A tryptophan on a loop of the target marks one edge of this binding site. Nearby lie a helix rich in glutamate and a second helical stretch bearing arginine, leucine and cysteine. The target is a nuclear transport factor 2 family protein from Georgenia, possibly a single domain of it, and the binder is a 64-residue minibinder. Every structure and binding outcome here comes from computation rather than experiment.

Target: MSATDPAAVVAAYYTALRAGDVESWLAVFSPHAEVTNPAGTPPVSGPVALRELWEELTCPFRGLDVTEDLVRLTAAGAAVKWTVRGVPWAGEPVSAEGIDVFETDGAGRIITLSSYWDPSHVRDQLCRCPSSTPDGA

Starting binder: MTREEVLRRVRRFLRRFLILQPFDGFEFDPEEVRILSSDPSDPRFRELLFRLMREYFRRLRRRR

A model of the two together, with the target as the first chain:
């Protein structure tokens, strides 16, 4: 029995990100899902492209610690405000915040996801000197 | 992999963080080529990718 409740699949999406579990992450999507990340870029669809998206979002970091700060649900999907901290290989953690907008299908899988976040905020953090720079001066 | 193939691969992995400026300006020794050709789950690949991303953004800032 497929779940029709968007809450379950949306929670599974974030759980898979926190766990670094690409197979669980891929399982939340309809085969026909269209995903735009960040919103305004060309959508990706299908398991090969979605696995590539996973790699693009996750591989620069040792892990992603995502928190769903606010979740609003309807029968058709969800809007989620999130904060993510990227655990780096060196230096300070980097963070981003954004909004994900999900639509789910009748089988309880994600058919549309658009992620609204600004990559320049990550760039600005990575440009800074390592933590040895005095910031209380 | 050739230098151009390595650069193309790195650009792919960094494209969600890149602005319109193409990633370039790096040379790679044979060990780096080997690491950047490996599976993306390899910690050495991921660490090198992070260091390249950070250095690229620092170079962009210095151009300003």
């Amino acid at each position: 029995m497929s779940a029709t409740d968007p809450a379950a699949v949306v929670a599974a999406y974030y759980t898979a990100l926190r766990a670094g579990d690409v197979e669980s992450w891929l399982a939340v999507f309809s085969p026909h899902a269209e995903v735009t990340n960040p919103a305004g870029t060309p959508p990706v669809s299908g398991p090969v492209a979605l696995r590539e998206l996973w790699e693009e979002l996750t591989c620069p970091f040792r892990g992603l610690d995502v928190t769903e700060d606010l979740v609003r649900l309807t029968a058709a999907g969800a809007a989620v405000k999130w904060t993510v901290r990227g655990v780096p290989w060196a230096g300070e953690p980097v963070s981003a915040e954004g909004i994900d907008v999900f639509e789910t299908d009748g089988a309880g899988r994600i058919i549309t996801l658009s992620s609204y976040w600004d990559p320049s905020h990550v760039r600005d953090q990575l440009c800074r000197c390592p933590s040895s720079t005095p910031d209380g001066a | 992999m050739t230098r151009e193939e390595v650069l193309r691969r790195v650009r792919r992995f960094l494209r969600r963080f890149l602005i319109l400026q193409p990633f370039d300006g790096f040379e790679f020794d044979p060990e780096e080529v080997r690491i950047l050709s490996s599976d993306p789950s390899d910690p050495r690949f991921r660490e090198l990718l992070f260091r390249l991303m950070r250095e690229y953004f620092r170079r962009l800032r210095r151009r300003r």

Mutations always refer to the binder. Each trial is built on, and compared with, the best design so far, called the parent.

Trial 1 is R12I+R16L+L49F. Both arginines, on the binder's first helix, form salt bridges with target E56. R12 also pairs with target E55, R16 hydrogen-bonds to the target's N37 backbone, and L49 rests on target C59 and P60. Predicted binding is much weaker, and no reliable pose emerges. Hydrophobic side chains cannot pair with glutamates, a likely cost, though L49F may contribute.

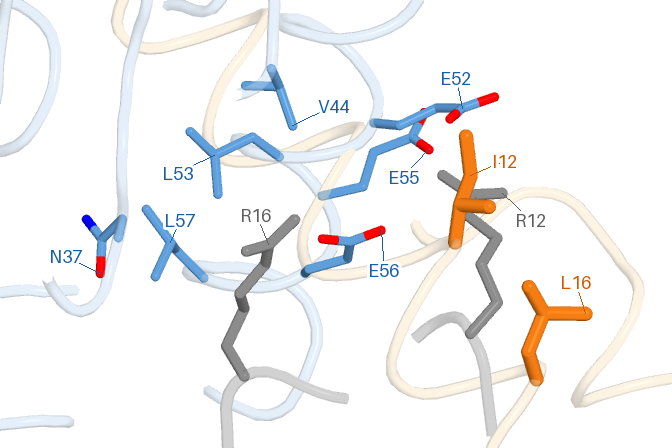
R16L and R12I overlaid on the parent's pose near target N37, E55 and E56, with old side chains gray, new ones orange and target residues blue. Only one of the repeated predictions is pictured each time, with dashes for its possible hydrogen bonds; the text follows the consensus of the predictions, so the two can differ.

Trial 2, R15Y+F57M+R58Y, changes another salt-bridge partner of target E56 and two residues of the binder's third helix: F57 lies against target R123 and L126, and R58 bonds to the target's R128 backbone. The variant has weaker predicted binding. Y15 only grazes target T41 and P42, M57 keeps the old packing and adds target C127, and Y58 lies on target C129. Giving up the arginines' polar contacts may outweigh the new packing.

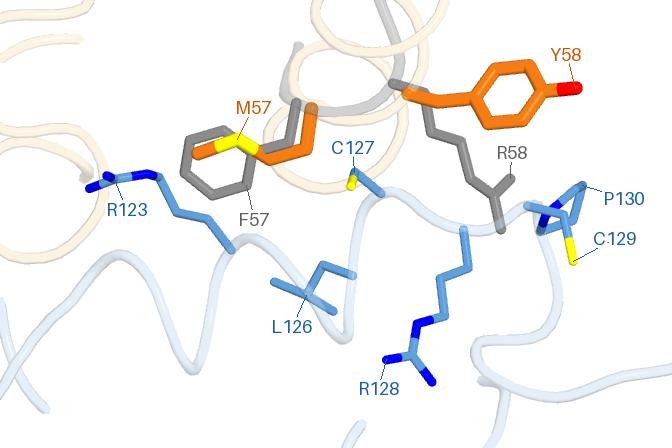
R58Y and F57M beside target R123, L126, C127 and C129.

Trial 3 combines L18N+F50L+F57Y. L18, in the loop after the binder's first helix, has no steady contact. F50 sits among target F61, P88, W89 and L126, and F57 meets target R123 and L126. Predicted binding is stronger, and this becomes the parent. N18 hydrogen-bonds to target S120 and, through its backbone, to target R123. Y57 bonds to target R123 and D124, while the smaller L50 keeps its neighbours except target F61. Matching polar groups to a polar patch plausibly helps, but no mutation is tested alone.

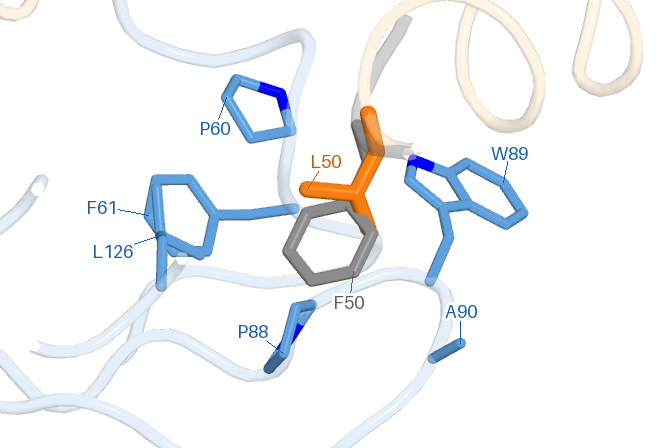
F50L among target F61, P88, W89 and L126.

In trial 4, R16E+F17Q+R61H, the binder's R16 starts out paired with target E56, and F17 fills a hydrophobic patch of target L57, P60, W117 and V122. Binder R61 has no steady partner in this parent. The prediction is for far weaker binding, without a dependable pose. A glutamate facing target E56 should be repelled, and glutamine is a poor match for the greasy patch.

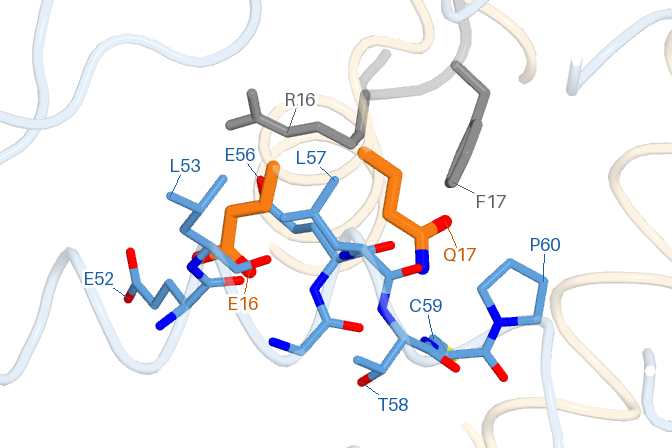
F17Q and R16E overlaid on the parent's pose near target E56, L57 and P60.

Trial 5 makes R12Y+R16N+L50I, replacing both arginines that bridge to target E56 and the leucine against target P88, W89 and L126. Predicted binding weakens sharply, and the model cannot place the binder with confidence. As in trial 1, the first helix loses positive charge opposite an acidic surface, and these more polar substitutes do not appear to compensate.

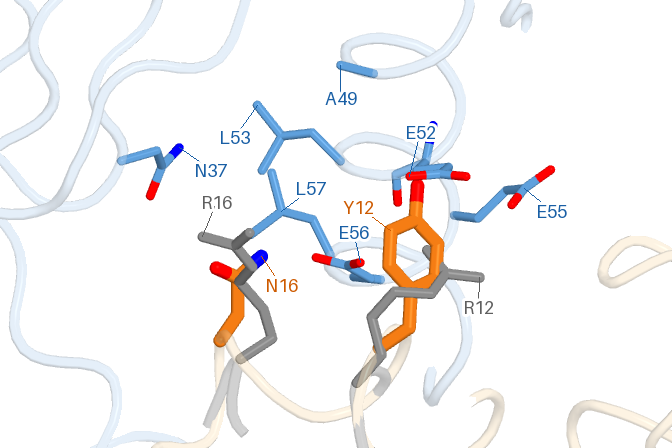
R16N and R12Y overlaid on the parent's pose near target N37, E52 and E56.

Trial 6 is R12L+F13L+N18H+R58K. In the parent, R12 pairs with target E56, F13 lies along target E55, E56 and C59, N18 bonds to target S120, and R58 bonds to the target backbone at C127 and R128. Much weaker binding is predicted. With no trustworthy pose and changes spread across the interface, the cause cannot be located.

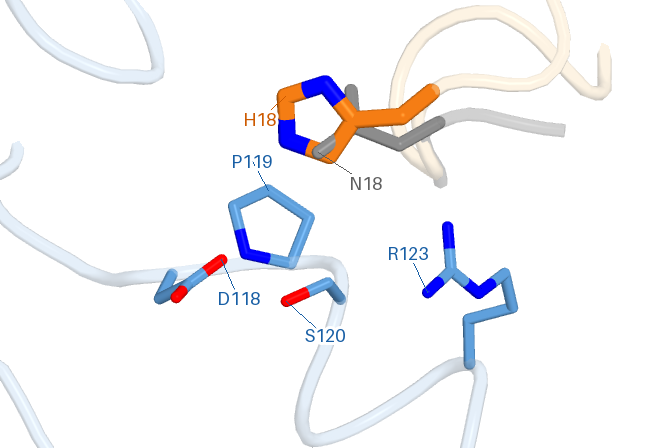
N18H near target P119, S120 and R123.

Trial 7, F17I+R58L+R61L, alters the ring in the target's L57, P60, W117 and V122 patch, the backbone-bonding R58 and the uncommitted R61. Predicted binding comes out far weaker, with no settled pose. Isoleucine is hydrophobic but shorter and branched near the backbone, so it may fill the patch poorly. Leucine also cannot make the side-chain hydrogen bonds of R58.

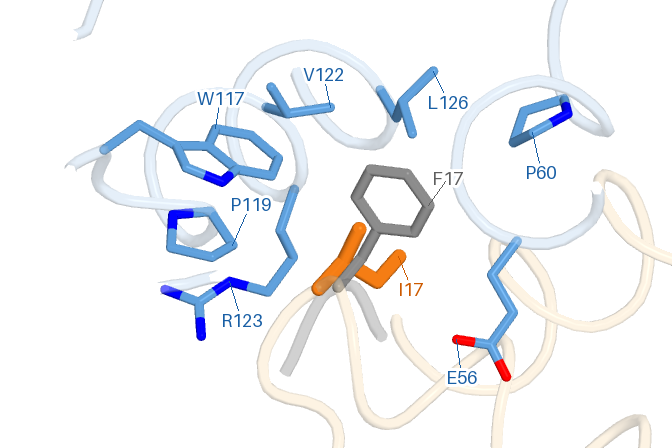
F17I near target P60, W117 and V122.

Trial 8 applies R54F+Y57F+R58K to the binder's third helix. R54 bonds to the target backbone at A90 and L126, Y57 to target R123 and D124, and R58 to the target backbone at C127 and R128. The result is much weaker predicted binding. F54 merely rests on target A90, F57 packs without hydrogen bonding, and K58 has no lasting contact. Stripping polar links from this end of the helix is the likely reason.

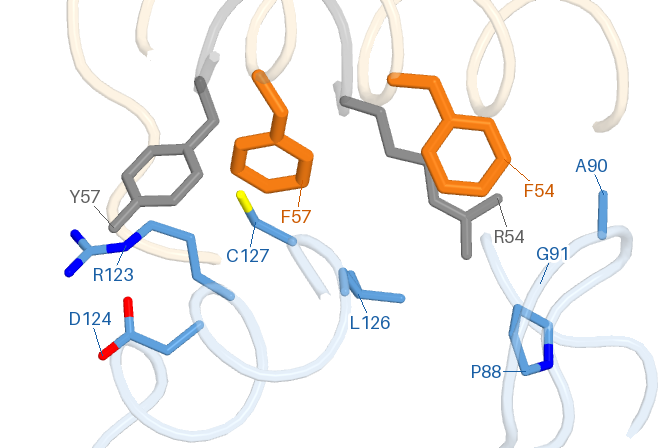
R54F and Y57F near target A90, R123, D124 and L126.

Trial 9 brings F13Y+L50V+R54L+Y57D. F13 lies on the target's acidic helix, L50 on target P88, W89 and L126, and R54 and Y57 make the hydrogen bonds just described. Predicted binding is weaker. Y13 loses target E55, V50 shifts to target P60 and A90, L54 only packs on its former bonding partners, and D57 disengages. Lost hydrogen bonds again offer an explanation, although added packing by binder F17, N18 and R51 may soften the drop.

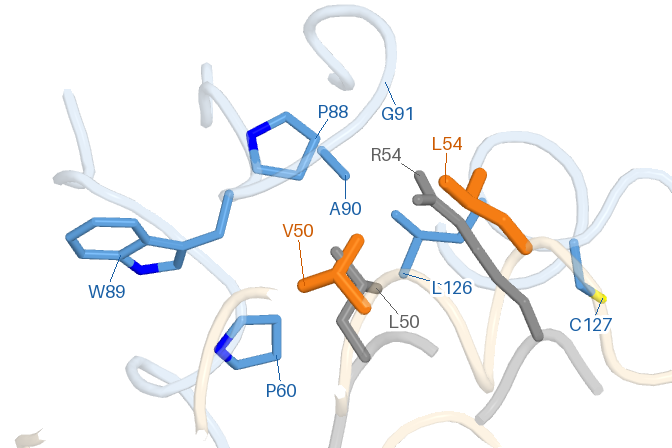
R54L and L50V near target P60, W89, A90 and L126.

Trial 10, L50W+Y57F+R58K, enlarges the residue beside target W89 and L126 and changes the partners of target D124 and R128. Predicted binding is far weaker. W50 adds target P60 and F61 to its neighbours, but F57 makes no hydrogen bonds, K58 drifts free, and binder N18 loses target S120. More packing evidently need not mean a better design. Y57F+R58K is shared with trial 8, so the tryptophan may not be responsible.

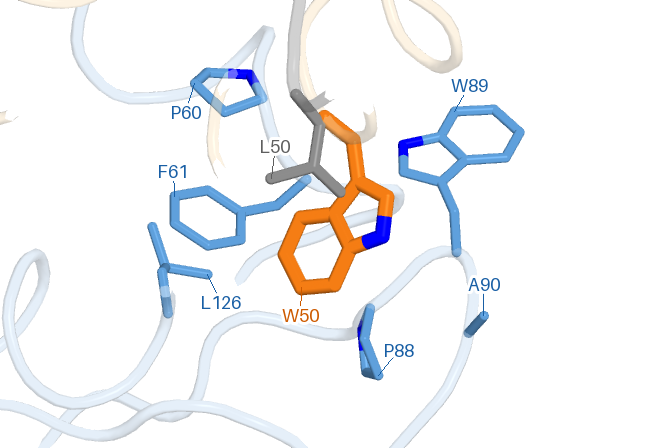
L50W among target P60, F61, P88, W89 and L126.

Trial 11 is F13M+L50H+R58L, covering the ring on target E55, E56 and C59, the leucine by target W89 and the arginine at the target's C127 and R128 backbone. Binding is predicted to be much weaker, and the pose is uncertain. A polar histidine may sit badly among nonpolar neighbours, but the other mutations could matter as much.

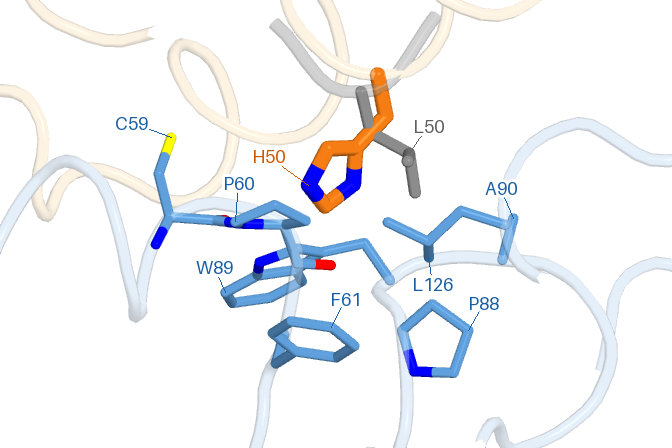
L50H overlaid on the parent's pose near target P88, W89 and L126.

Trial 12 makes P43E+E47R+L49M+Y56A, all on the binder's third helix. P43 and E47 lie against target W89, L49 touches target C59, and binder Y56 has no steady contact. Stronger binding is predicted, making this the new parent. R47 packs on target W89 and hydrogen-bonds to its backbone, E43 and M49 keep the old partners, and binder A56 stays unengaged. Arginine suits an exposed tryptophan, since it can lie along the ring while donating a hydrogen bond, and this may explain the gain. It comes even though Y57 loses its bond to target R123 and R58 loses its backbone bonds.

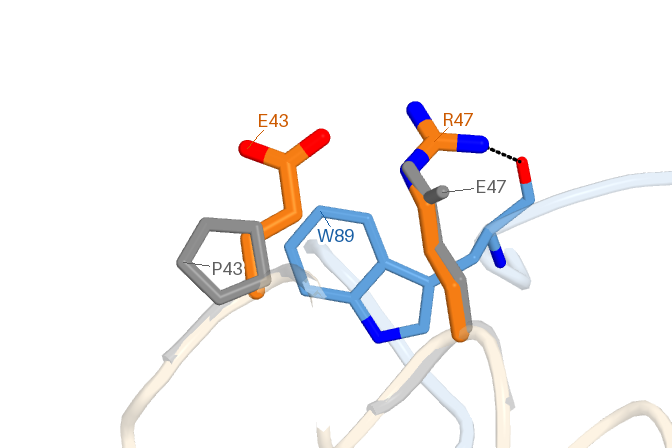
E47R and P43E beside target W89.

Trial 13 is F13Y+R16W+R46E+L50V. F13 and R16 meet the target's acidic helix, L50 touches target W89 and L126, and R46 bonds to the target backbone at T58, C59 and F61. Predicted binding becomes far weaker, leaving no credible pose. Backbone carbonyls at a helix end favor a positive donor, which glutamate is not. F13Y and L50V also appear in the milder loss of trial 9, casting suspicion on the arginine replacements.

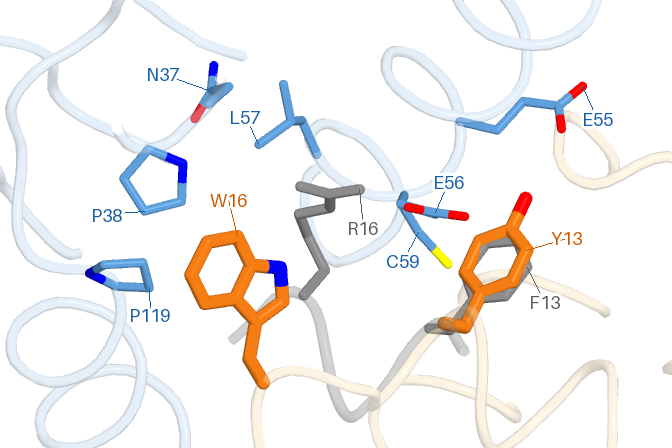
R16W and F13Y overlaid on the parent's pose near target N37, E55, E56 and C59.

Trial 14, F13R+F17W+Y57I, changes three aromatics: F13 by target E56 and C59, F17 in the hydrophobic patch, and Y57, bonded to target D124. The variant's predicted binding is much weaker. The pose shifts, with R13 forming a salt bridge to target E56, W17 reaching target P119, and I57 packing without a hydrogen bond. Binder R12 and R16 no longer pack against target E56, suggesting that the new contacts disturb a better arrangement.

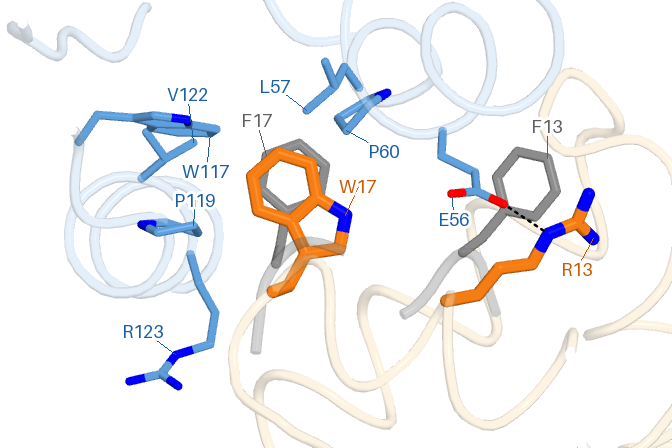
F17W and F13R near target E56, L57, P60 and W117.

Trial 15 introduces F17S+E43S+R62H. F17 occupies the patch around target W117, E43 touches target W89, and R62 has no steady partner. Predicted binding weakens greatly. S43 still meets target W89 and H62 remains free, but S17 leaves the patch and only brushes target R123. Binder N18 also loses its bond to target S120. The missing ring is the most plausible cause.

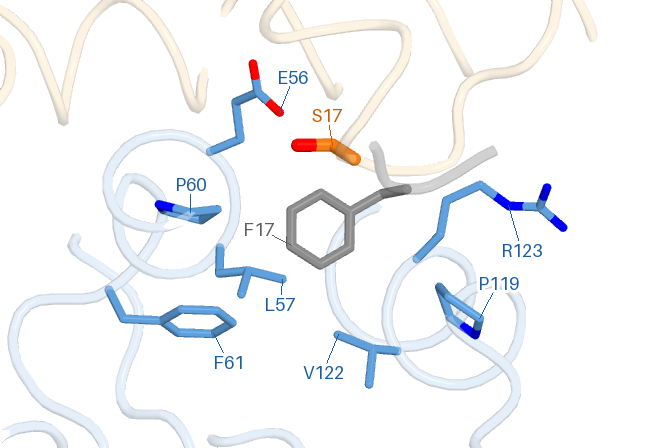
F17S near target L57, P60, V122 and R123.

Trial 16 is F17L+F45Y+R46P+R47K. Besides F17 in its patch, it changes F45 on target C59, R46 at the target's T58, C59 and F61 backbone, and R47 on target W89. Far weaker binding is predicted, with no reliable placement. Proline cannot donate hydrogen bonds and may distort the helix, so this says little about leucine at position 17.

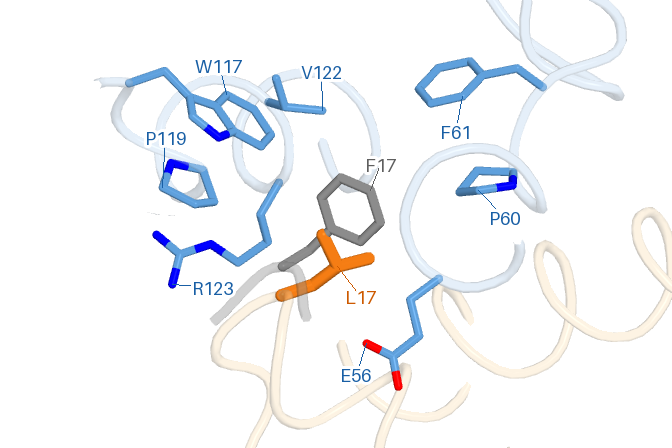
F17L near target P60, W117 and V122.

Trial 17, R12N+R16K+Y57L+R58N, replaces both salt-bridge partners of target E56, the tyrosine bonded to target D124, and R58, now resting on target C129. Predicted binding is much weaker. K16 keeps the bond to the target's N37 backbone but forms no salt bridge, and N12 scarcely reaches target E56. Binder L57 only packs, and N58 disengages. Positive charge alone may be insufficient at position 16, where arginine offers longer reach and a broader bonding group.

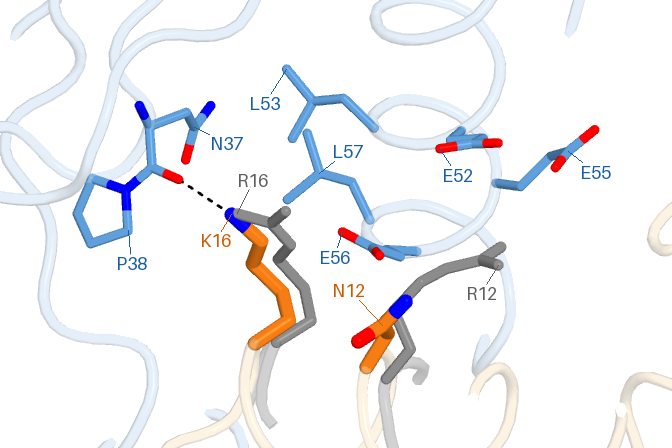
R16K and R12N near target N37, E56 and L57.

Trial 18 combines R12K+R46A+L50P+Y57F. The old residues respectively engage target E56, the target backbone around C59, target W89 and L126, and target D124. The outcome is far weaker predicted binding and an unresolved pose. Alanine removes the side-chain bonds of R46, and a proline within the helix probably compounds the damage.

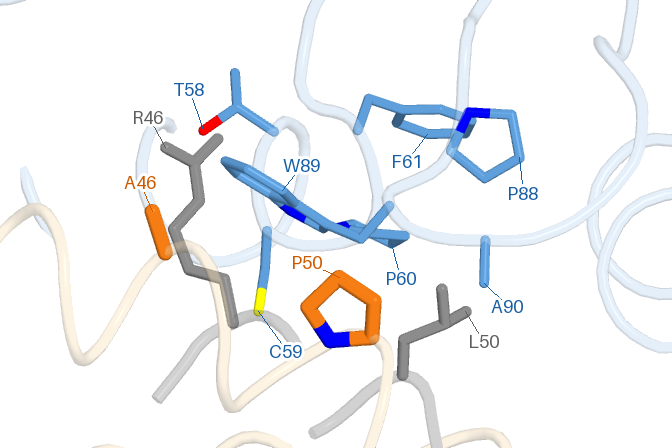
R46A and L50P overlaid on the parent's pose near target T58, C59, F61 and W89.

Trial 19 is F13L+R54K+R62N. F13 lies on target E55, E56 and C59, R54 bonds to the target backbone at A90 and L126, and R62 is free. Conservative as these look, predicted binding is much weaker. L13 keeps the same neighbours and N62 stays free, but K54 only packs on target L126, and binder R46 loses its bonds to target T58 and C59. Lysine seems unable to span the two target segments as arginine does, though a looser fit at position 13 is also possible.

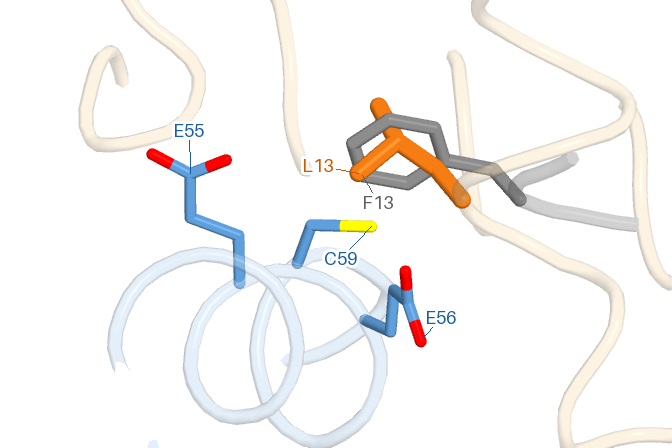
F13L beside target E55, E56 and C59.

The best design is that of trial 12, carrying L18N+F50L+F57Y and P43E+E47R+L49M+Y56A. Its interface is confidently modelled, and its predicted binding is much stronger than the starting design's.

Final binder: MTREEVLRRVRRFLRRFNILQPFDGFEFDPEEVRILSSDPSDERFRRLMLRLMREAYRRLRRRR

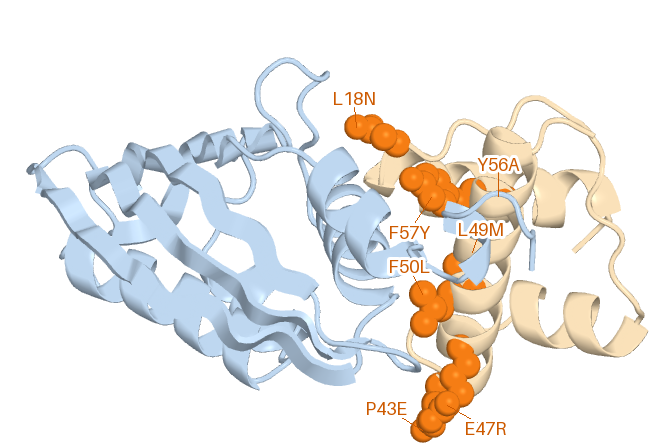
The final complex, with the target pale blue, the binder pale orange and side chains that differ from the start as orange spheres.

Because mutations always come in groups, each preference is an inference. On the binder's first helix, the predictions favor arginines at 12 and 16 facing target E56, phenylalanine at 13 along the same acidic helix, and phenylalanine at 17 against target L57, P60, W117 and V122. Asparagine at 18 supplies a hydrogen bond to target S120.

On the third helix, they favor arginines at 46, 47 and 54 that reach the target backbone around C59, at W89, and at A90 and L126. A medium hydrophobic side chain such as leucine suits position 50, and tyrosine at 57 both packs on target R123 and bonds to target D124.

The predictions argue against neutral or acidic replacements for these arginines, against assuming lysine can stand in for them, and against shrinking F17 or placing proline inside the third helix. Extra packing is generally a poor trade, in these models, when it costs the salt bridges and hydrogen bonds that position the binder.